The starting design is a 64-residue minibinder that lays two helices against a CoA-binding protein from Actinomycetota.

Target sequence: MEFHDPEVIKSILTHYRSWAIVGASASQSRPSHGVMRFLDSLGYQVIPINPNGNEVLGKKCFPSLTAASSEYDIEVVDVFRKPSEVEAIALEAIAIGARAIWFQLGVVNTSAANTAKNGGLQVVMDTCPLIEIPKLGLSFDSWDKSSVQDKLRSTEEF

Starting design: QSERERRRERRLYRILMRLVRLAVRNYKETGSPKLLDMVLAIIARENPEKYEEYKREMEELVGQ

Predicted structure:
């Protein structure tokens, strides 16, 4: 499967801390909730994106990537949306200056993935950190949860 | 507060114009208006007050 390179997967998981979760849900029965909980427990900065939400896991929920990017330097865009909806998300991820986009299990759209790659992003598709972290044997022992700071955007230049 | 607001507005302008340029490039390469329409929807969501200005800019870029 394209966009499933273990080296790209490992690079994203080990180099980037700030993850925007598009399709975030407060409902514990939804996959996005479980993945957010997992990433948060490992010390990632988790930024929930949902136009209808207020708060998820004690974190302010933003209505869009663009809105969230005014407050956070978003590195990874993690997508829990229907495949028909993800092309606009890929464009938005490029425009806000993200470094990577991760289309979750069943979120398959090769056109959107190619658009993101051509826009300079690393791309992973049709998999999940819950699968890949143990599969790759990744350890976060040196990852200090208390030292992970919100990446606040305070000026037009950092 | 006013200076912070102006910085936010400039940043939003840069983001939305980057979207416009990406969509225009796609249209010129493929002939499909699909991404133009998607970007217009994003603009309407993110800055409804300036929607017509962005649409005019998009149309100008398409015509170049």
């Amino acid at each position: 499967m394209e966009f499933h390179d273990p080296e790209v997967i490992k690079s994203i998981l080990t180099h980037y801390r700030s993850w925007a979760i598009v399709g975030a849900s407060a409902s514990q029965s939804r996959p996005s909730h479980g993945v957010m909980r997992f990433l948060d427990s490992l010390g990632y900065q988790v930024i929930p994106i949902n136009p209808n939400g207020n708060e998820v896991l004690g974190k302010k929920c933003f209505p869009s990537l663009t809105a969230a990017s005014s407050e956070y330097d978003i590195e990874v865009v993690d997508v829990f949306r229907k495949p028909s909806e993800v092309e606009a998300i890929a464009l938005e991820a490029i425009a806000i200056g993200a470094r990577a986009i991760w289309f979750q299990l069943g979120v398959v759209n090769t056109s959107a993935a190619n658009t993101a790659k051509n826009g300079g992003l690393q791309v992973v598709m049709d998999t999940c950190p819950l699968i890949e972290i143990p599969k790759l044997g990744l350890s976060f022992d040196s990852w200090d949860k208390s030292s992970v700071q919100d990446k606040l955007r305070s000026t037009e230049e950092f | 507060q006013s200076e912070r607001e102006r910085r936010r507005e400039r940043r939003l302008y840069r983001i939305l114009m980057r979207l416009v340029r990406l969509a225009v490039r796609n249209y010129k390469e493929t002939g499909s208006p699909k991404l133009l329409d998607m970007v217009l929807a994003i603009i309407a969501r993110e800055n409804p007050e300036k929607y017509e200005e962005y649409k005019r800019e998009m149309e100008e870029l398409v015509g170049q």

On the binder's first helix, Ile15, Leu19 and Leu22 cover a nonpolar patch formed by the target's Leu91, Ile94, Ala95 and Ile96, while Arg11 and Arg18 hydrogen-bond to target Ser69 and the Ile94 backbone, respectively. On the second helix, Leu35 and Met38 rest against the target surface around Glu87, Ala88 and Leu91. Binder Lys34 and Arg45 form salt bridges with target Glu87 and Glu92, and binder Glu46 hydrogen-bonds to target Ser64.

All structures and binding outcomes here are computed, not measured. Each step mutates the incumbent, the best design so far, and is judged against it.

## Step 1: R11F

Owing to R11F, the complex is predicted to strengthen. Arg11, on the first helix, hydrogen-bonds to the side chain and backbone of target Ser69. Phenylalanine gives up these bonds and packs against target Ser69, Ser70, Arg153 and Phe158. Binder Arg7 and Arg14 also engage the target's C-terminal end, although Arg18, Leu22 and Met38 lose some packing. The gain could come from adding the ring or from removing a positive charge near target Arg153. R11F is carried forward.

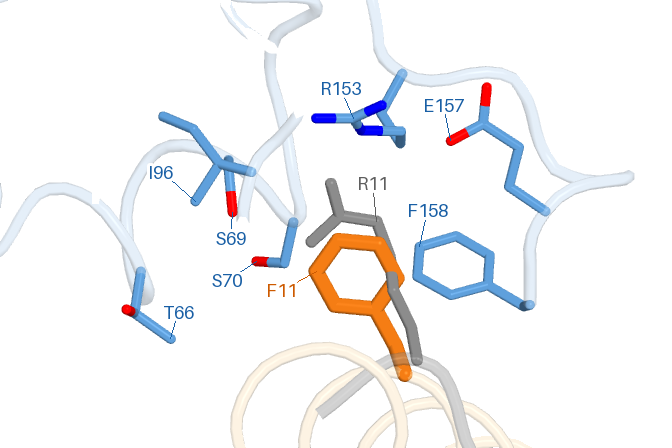
R11F near Ser69, Ser70, Arg153 and Phe158, with the old side chain in gray, the new one in orange and target residues in blue. Throughout, dashed lines are the polar contacts of just the one model drawn; the description keeps to bonds found in a majority of the models.

## Step 2: R18I

The predicted interaction between the target and the R18I variant suffers greatly. In the incumbent, Arg18 packs against target Ala95 and hydrogen-bonds to its backbone, whereas the variant cannot be placed reliably on the target. Isoleucine is shorter and has no side-chain donor, so a polar anchor has probably been lost.

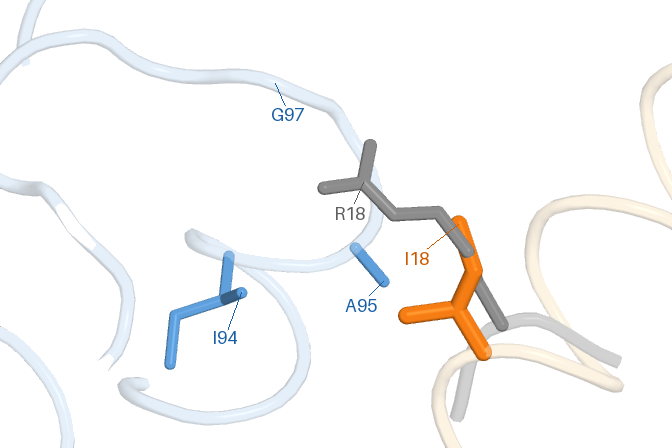
R18I beside target Ile94, Ala95 and Gly97.

## Step 3: A44E

A44E and the incumbent are predicted to be about equivalent. Neither alanine nor glutamate at this second-helix position keeps a steady contact with the target, so the added charge has no evident partner. The mutation is not retained.

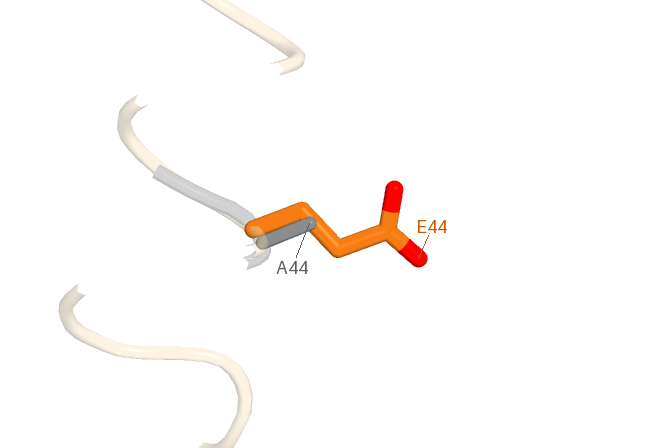
A44E, with no target residue near enough to be drawn.

## Step 4: L35Y

With L35Y, the modelled complex becomes much stronger. Leu35, on the second helix, packs against target Glu87 and Leu91. Tyrosine preserves this packing, extends it to target Thr115, and hydrogen-bonds to both Glu87 and Thr115. The salt bridge from binder Lys34 to Glu87 and the contact of binder Met38 with Ala88 also return. A ring tipped with a hydroxyl seems well suited to a spot where nonpolar surface meets polar groups. The incumbent becomes R11F+L35Y.

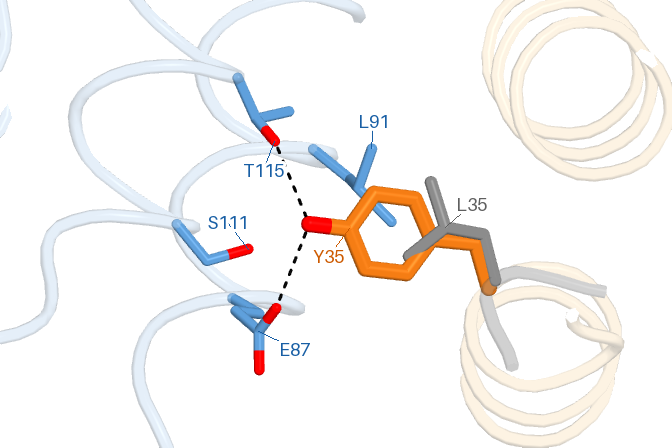
L35Y among target Glu87, Leu91, Ser111 and Thr115.

## Step 5: I15Y

Predicted binding suffers heavily in the I15Y variant. Ile15 now sits against target Ala95 and Ile96, and with tyrosine in its place no dependable binding arrangement emerges. The large, polar-tipped ring probably cannot fit where a compact aliphatic side chain meets the target helix.

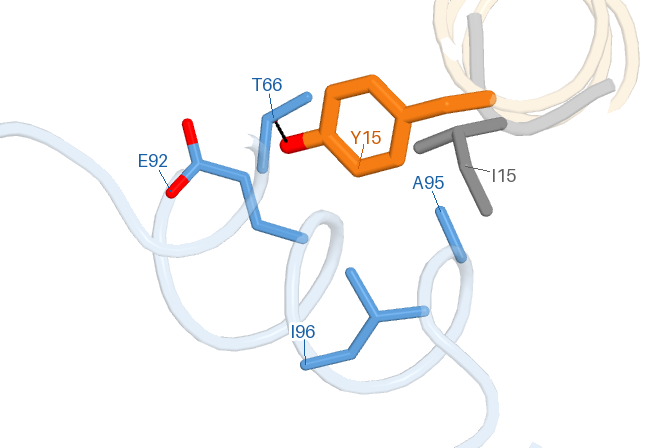
I15Y with target Thr66, Glu92, Ala95 and Ile96.

## Step 6: L19V

Against the incumbent, L19V is predicted to be far weaker. Leu19 bridges target Leu91 and Ala95 in the middle of the nonpolar patch, and the valine variant finds no convincing position on the target. Valine is also hydrophobic, but it is shorter and branches next to the backbone, so it may be unable to fill the same space.

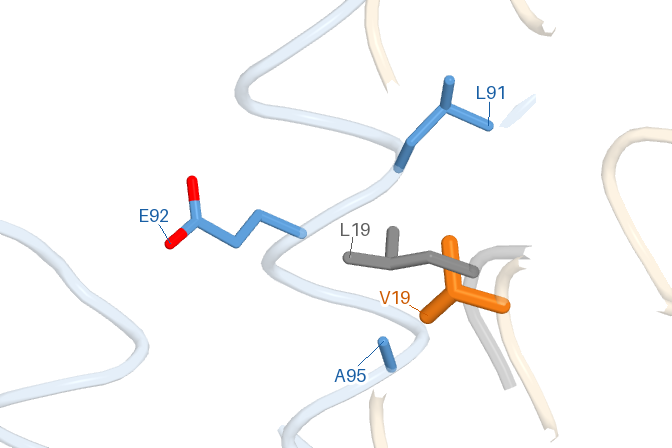
L19V, laid onto the earlier design's pose, near target Leu91, Glu92 and Ala95.

## Step 7: Q64A

After Q64A, the complex is expected to hold much as before. The binder's last residue has no persistent target contact as either glutamine or alanine. Binder Arg14 loses its packing on target Glu157, at no apparent cost, and the incumbent stands.

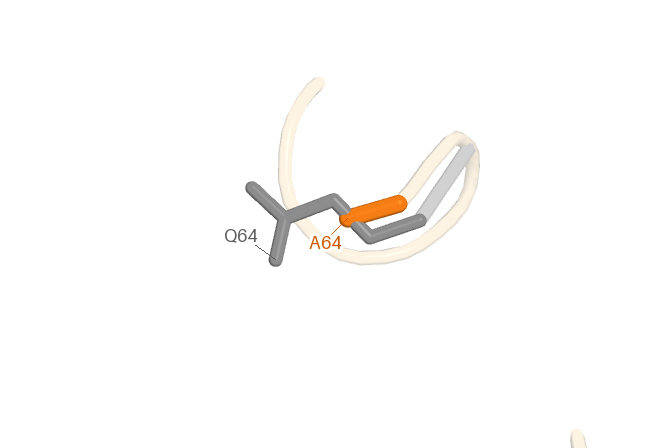
Q64A, with no target residue within drawing range.

## Step 8: N47D

The computed interaction is essentially unaffected by N47D. Position 47 lies in the loop after the second helix, where neither the amide nor the similarly sized carboxylate engages the target consistently. Asn47 is kept.

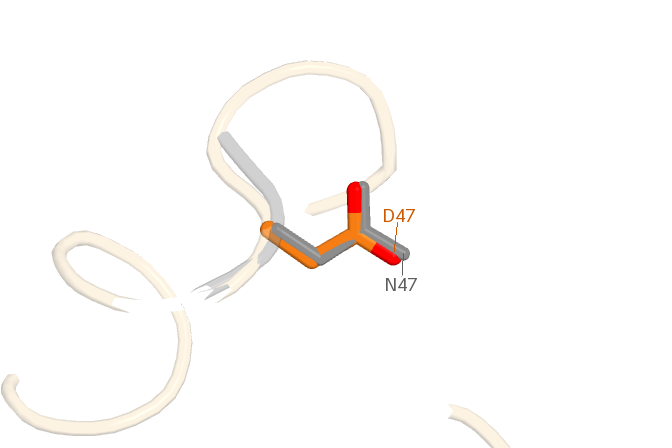
N47D, shown without target residues because none lies close by.

## Step 9: R18V

R18V compares with the incumbent as a far weaker predicted binder. Arginine's packing and backbone hydrogen bond at target Ala95 give way to a complex whose geometry is uncertain. Like isoleucine, valine is short, nonpolar and β-branched, which supports the inference that this position needs reach, a hydrogen-bond donor, or both.

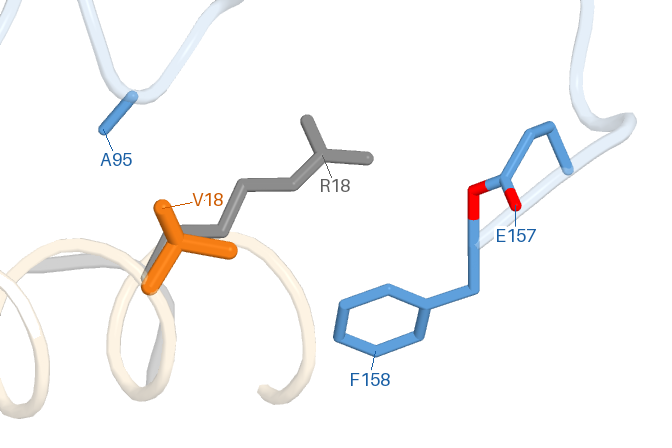
R18V, superimposed on the earlier design's pose, with target Ala95, Glu157 and Phe158.

## Step 10: L22H

Owing to L22H, the predicted complex weakens sharply. Leu22, on the first helix, packs against target Ile94, while histidine touches Leu91 instead. Its flat, polar ring is probably a poor substitute for leucine against these aliphatic side chains. The mutation is discarded.

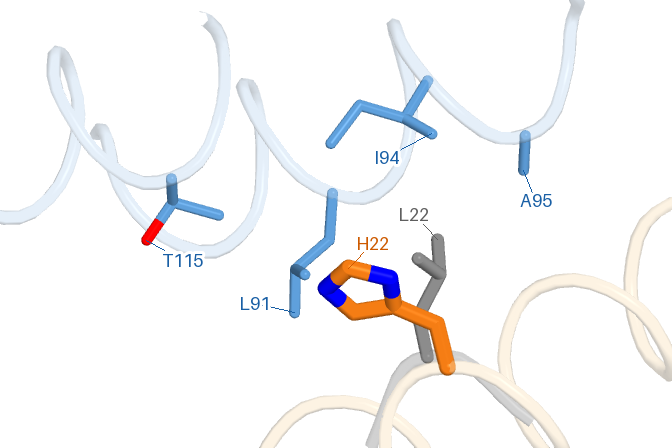
L22H near target Leu91, Ile94, Ala95 and Thr115.

## Step 11: L19N

The modelled interaction between the target and the L19N variant deteriorates severely. Where leucine covers target Leu91 and Ala95, asparagine yields no trustworthy docked structure. It branches at the same carbon as leucine, but its amide would be costly to bury against a nonpolar surface. With the valine result, this suggests that both shape and hydrophobicity matter here.

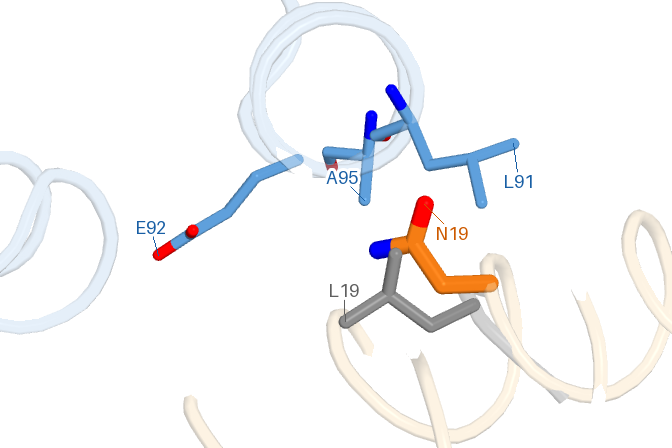
L19N, placed on the earlier design's pose, beside target Leu91, Glu92 and Ala95.

## Step 12: E46T

Relative to the incumbent, E46T is computed to be much weaker. Glu46, at the end of the second helix, hydrogen-bonds to target Ser64 and packs on Thr66, despite lying near the like charge of target Glu92. Threonine keeps the bond and the packing, adds contact with Ala67 and removes that repulsion, so the local contacts do not explain the outcome.

Elsewhere, binder Leu12 and Leu16 meet target Thr66, and binder Ile42 meets Glu92. Meanwhile Arg14 loses its packing on target Glu157, Leu22 leaves Ile94, and Tyr35 loses its bond to Thr115. The binder may have shifted into a less favorable seat.

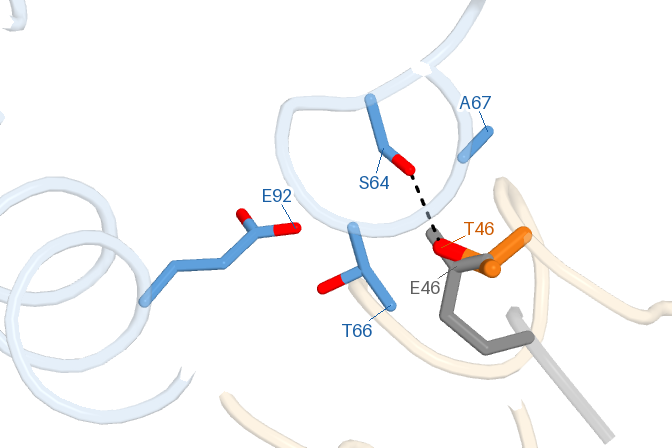
E46T with target Ser64, Thr66, Ala67 and Glu92.

## Step 13: F11G

With F11G, the complex is predicted to remain about as strong. Phe11 lies against target Ser69, Ser70 and Arg153, whereas glycine only grazes Phe158, and binder Arg14 stops packing on Glu157. Since the ring can go at so little cost, the gain in step 1 may owe more to removing arginine than to adding phenylalanine. Phe11 stays in the incumbent.

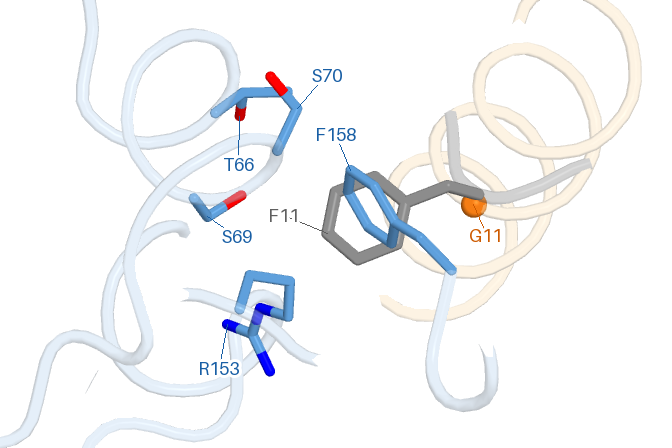
F11G near target Ser69, Ser70, Arg153 and Phe158.

## Step 14: K34R

The predicted interaction is little changed in the K34R variant. Arginine maintains the salt bridge that lysine makes from the second helix to target Glu87, and binder Leu22 picks up contact with Leu91. Either positive side chain appears to serve, and Lys34 remains.

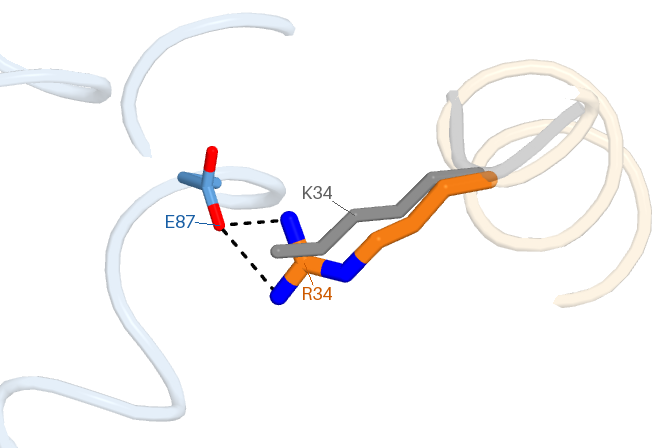
K34R beside target Glu87.

## Step 15: L22K

Set against the incumbent, L22K is far weaker in the prediction. Lysine still packs on target Ile94, as leucine does, so the contacts alone do not account for the loss. As with histidine, a likely cause is the introduction of a polar group, here a charged one, onto the nonpolar patch.

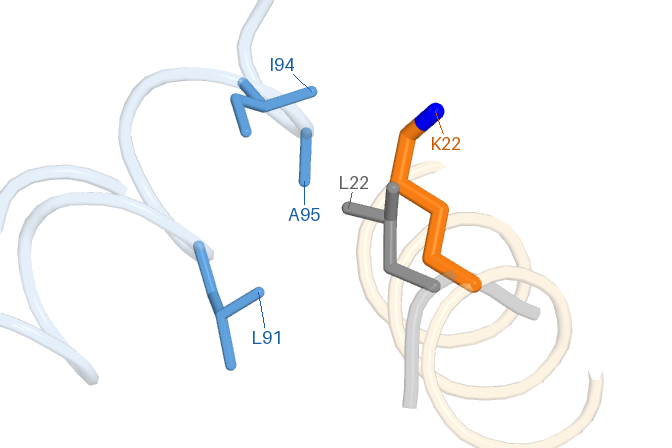
L22K with target Leu91, Ile94 and Ala95.

## Step 16: R14K

Following R14K, the modelled complex holds about as well as before. Arg14, on the first helix, hydrogen-bonds to the backbone of target Glu157 and packs against Glu157 and Phe158. Lysine keeps the bond without the packing, which suggests that this packing contributes little. The incumbent is unchanged.

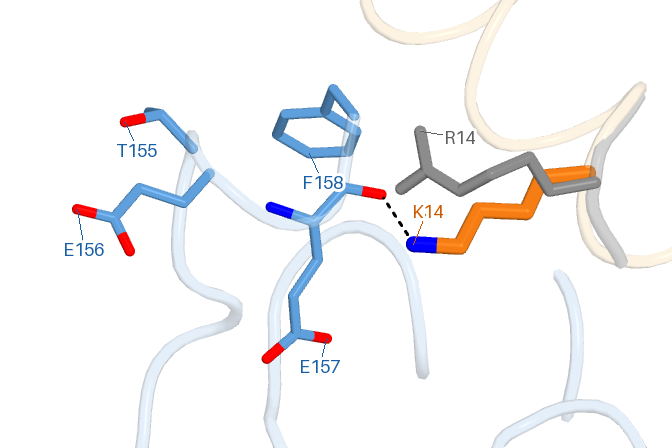
R14K alongside target Thr155, Glu156, Glu157 and Phe158.

## Step 17: M38G

The predicted interaction between the target and the M38G variant suffers. Met38, on the second helix, packs against target Glu87 and Ala88, while glycine only brushes Ala88. Binder Tyr35 exchanges its bond to Glu87 for one to the Ser111 backbone, and binder Leu22 and Lys34 gain packing on Leu91 and Glu87. These adjustments apparently cannot replace the missing side chain, and glycine may also loosen the helix. Met38 is kept.

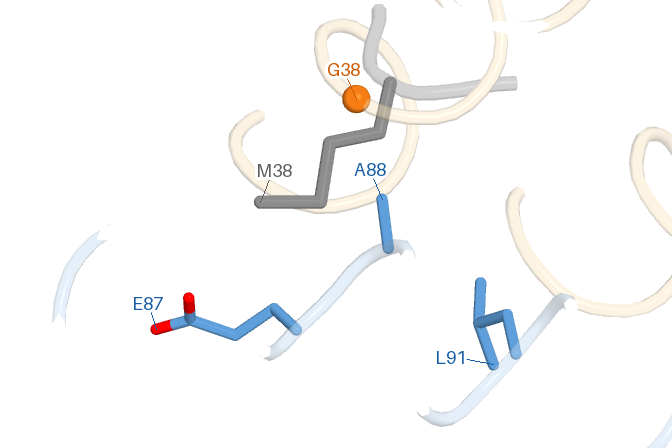
M38G near target Glu87, Ala88 and Leu91.

## Step 18: M38I

Compared with the incumbent, M38I is predicted to be stronger. Isoleucine retains methionine's packing on target Ala88 but not on Glu87, and binder Tyr35 again loses its bond to Glu87. The improvement therefore comes without new contacts, and its cause is uncertain. A compact, less flexible hydrophobic side chain may cover Ala88 more snugly than methionine while supplying the bulk that glycine lacks. The incumbent becomes R11F+L35Y+M38I.

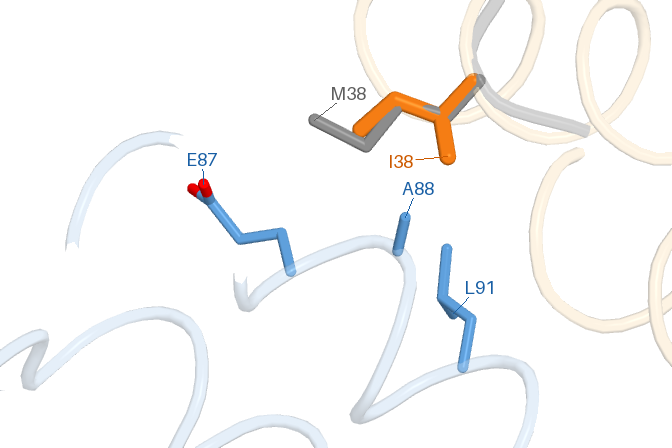
M38I with target Glu87, Ala88 and Leu91.

## Step 19: L19I

Owing to L19I, the computed complex weakens greatly. Leucine packs on target Leu91 and Ala95, whereas isoleucine keeps Ala95 but trades Leu91 for Glu92, and binder Ile42 gains contact with Ala88. The two isomers are equally large and similarly hydrophobic, so shape is the likely cause. As with valine, branching next to the backbone may prevent a good fit against Leu91. Leu19 is retained.

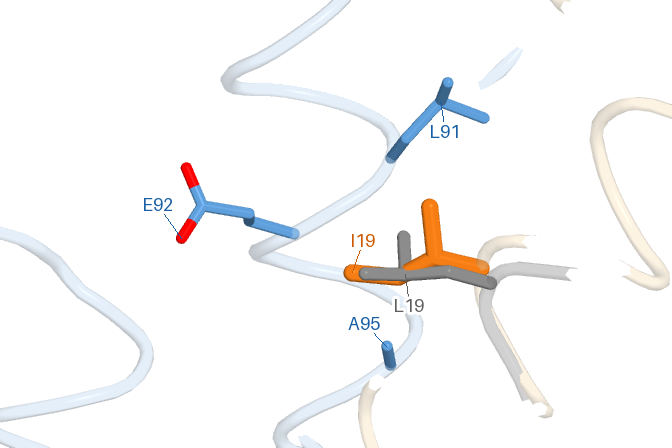
L19I beside target Leu91, Glu92 and Ala95.

## The resulting design and its interface

The best design overall is R11F+L35Y+M38I. Its interface is modelled with confidence, and it is predicted to bind far better than the starting design.

Final design: QSERERRRERFLYRILMRLVRLAVRNYKETGSPKYLDIVLAIIARENPEKYEEYKREMEELVGQ

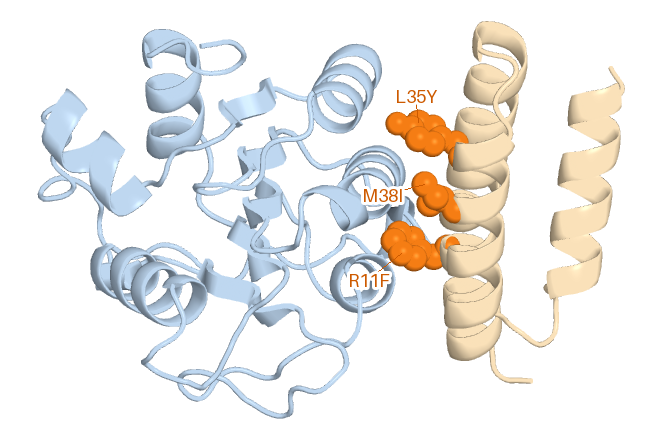
The whole final complex, with the target in pale blue, the binder in pale orange and the side chains that differ from the start as orange spheres.

The predictions favor a closely fitted aliphatic core over the target's Leu91, Ile94, Ala95 and Ile96, supplied by binder Ile15, Leu19 and Leu22. Position 19 is especially exacting, accepting none of valine, isoleucine or asparagine in place of leucine. Beside this core, they favor Arg18 reaching the backbone of target Ala95, and Ile38 covering target Ala88. Tyrosine at 35 gives the largest predicted gain, packing across target Glu87, Leu91 and Thr115 and hydrogen-bonding to Thr115, while its bond to Glu87 appears dispensable. Glu46 is preferred to threonine at target Ser64 and Thr66, despite the nearby like charge.

The periphery is more permissive. Lysine and arginine serve about equally at binder positions 14 and 34, glycine roughly matches phenylalanine at 11, and the mutations at 44, 47 and 64 make little difference. The salt bridge from binder Arg45 to target Glu92 is present in the final design but untested. On these predictions, a binder should avoid arginine at 11, a bulky ring at 15, β-branching at 19, polar side chains at 19 or 22, short nonpolar ones at 18, and glycine at 38.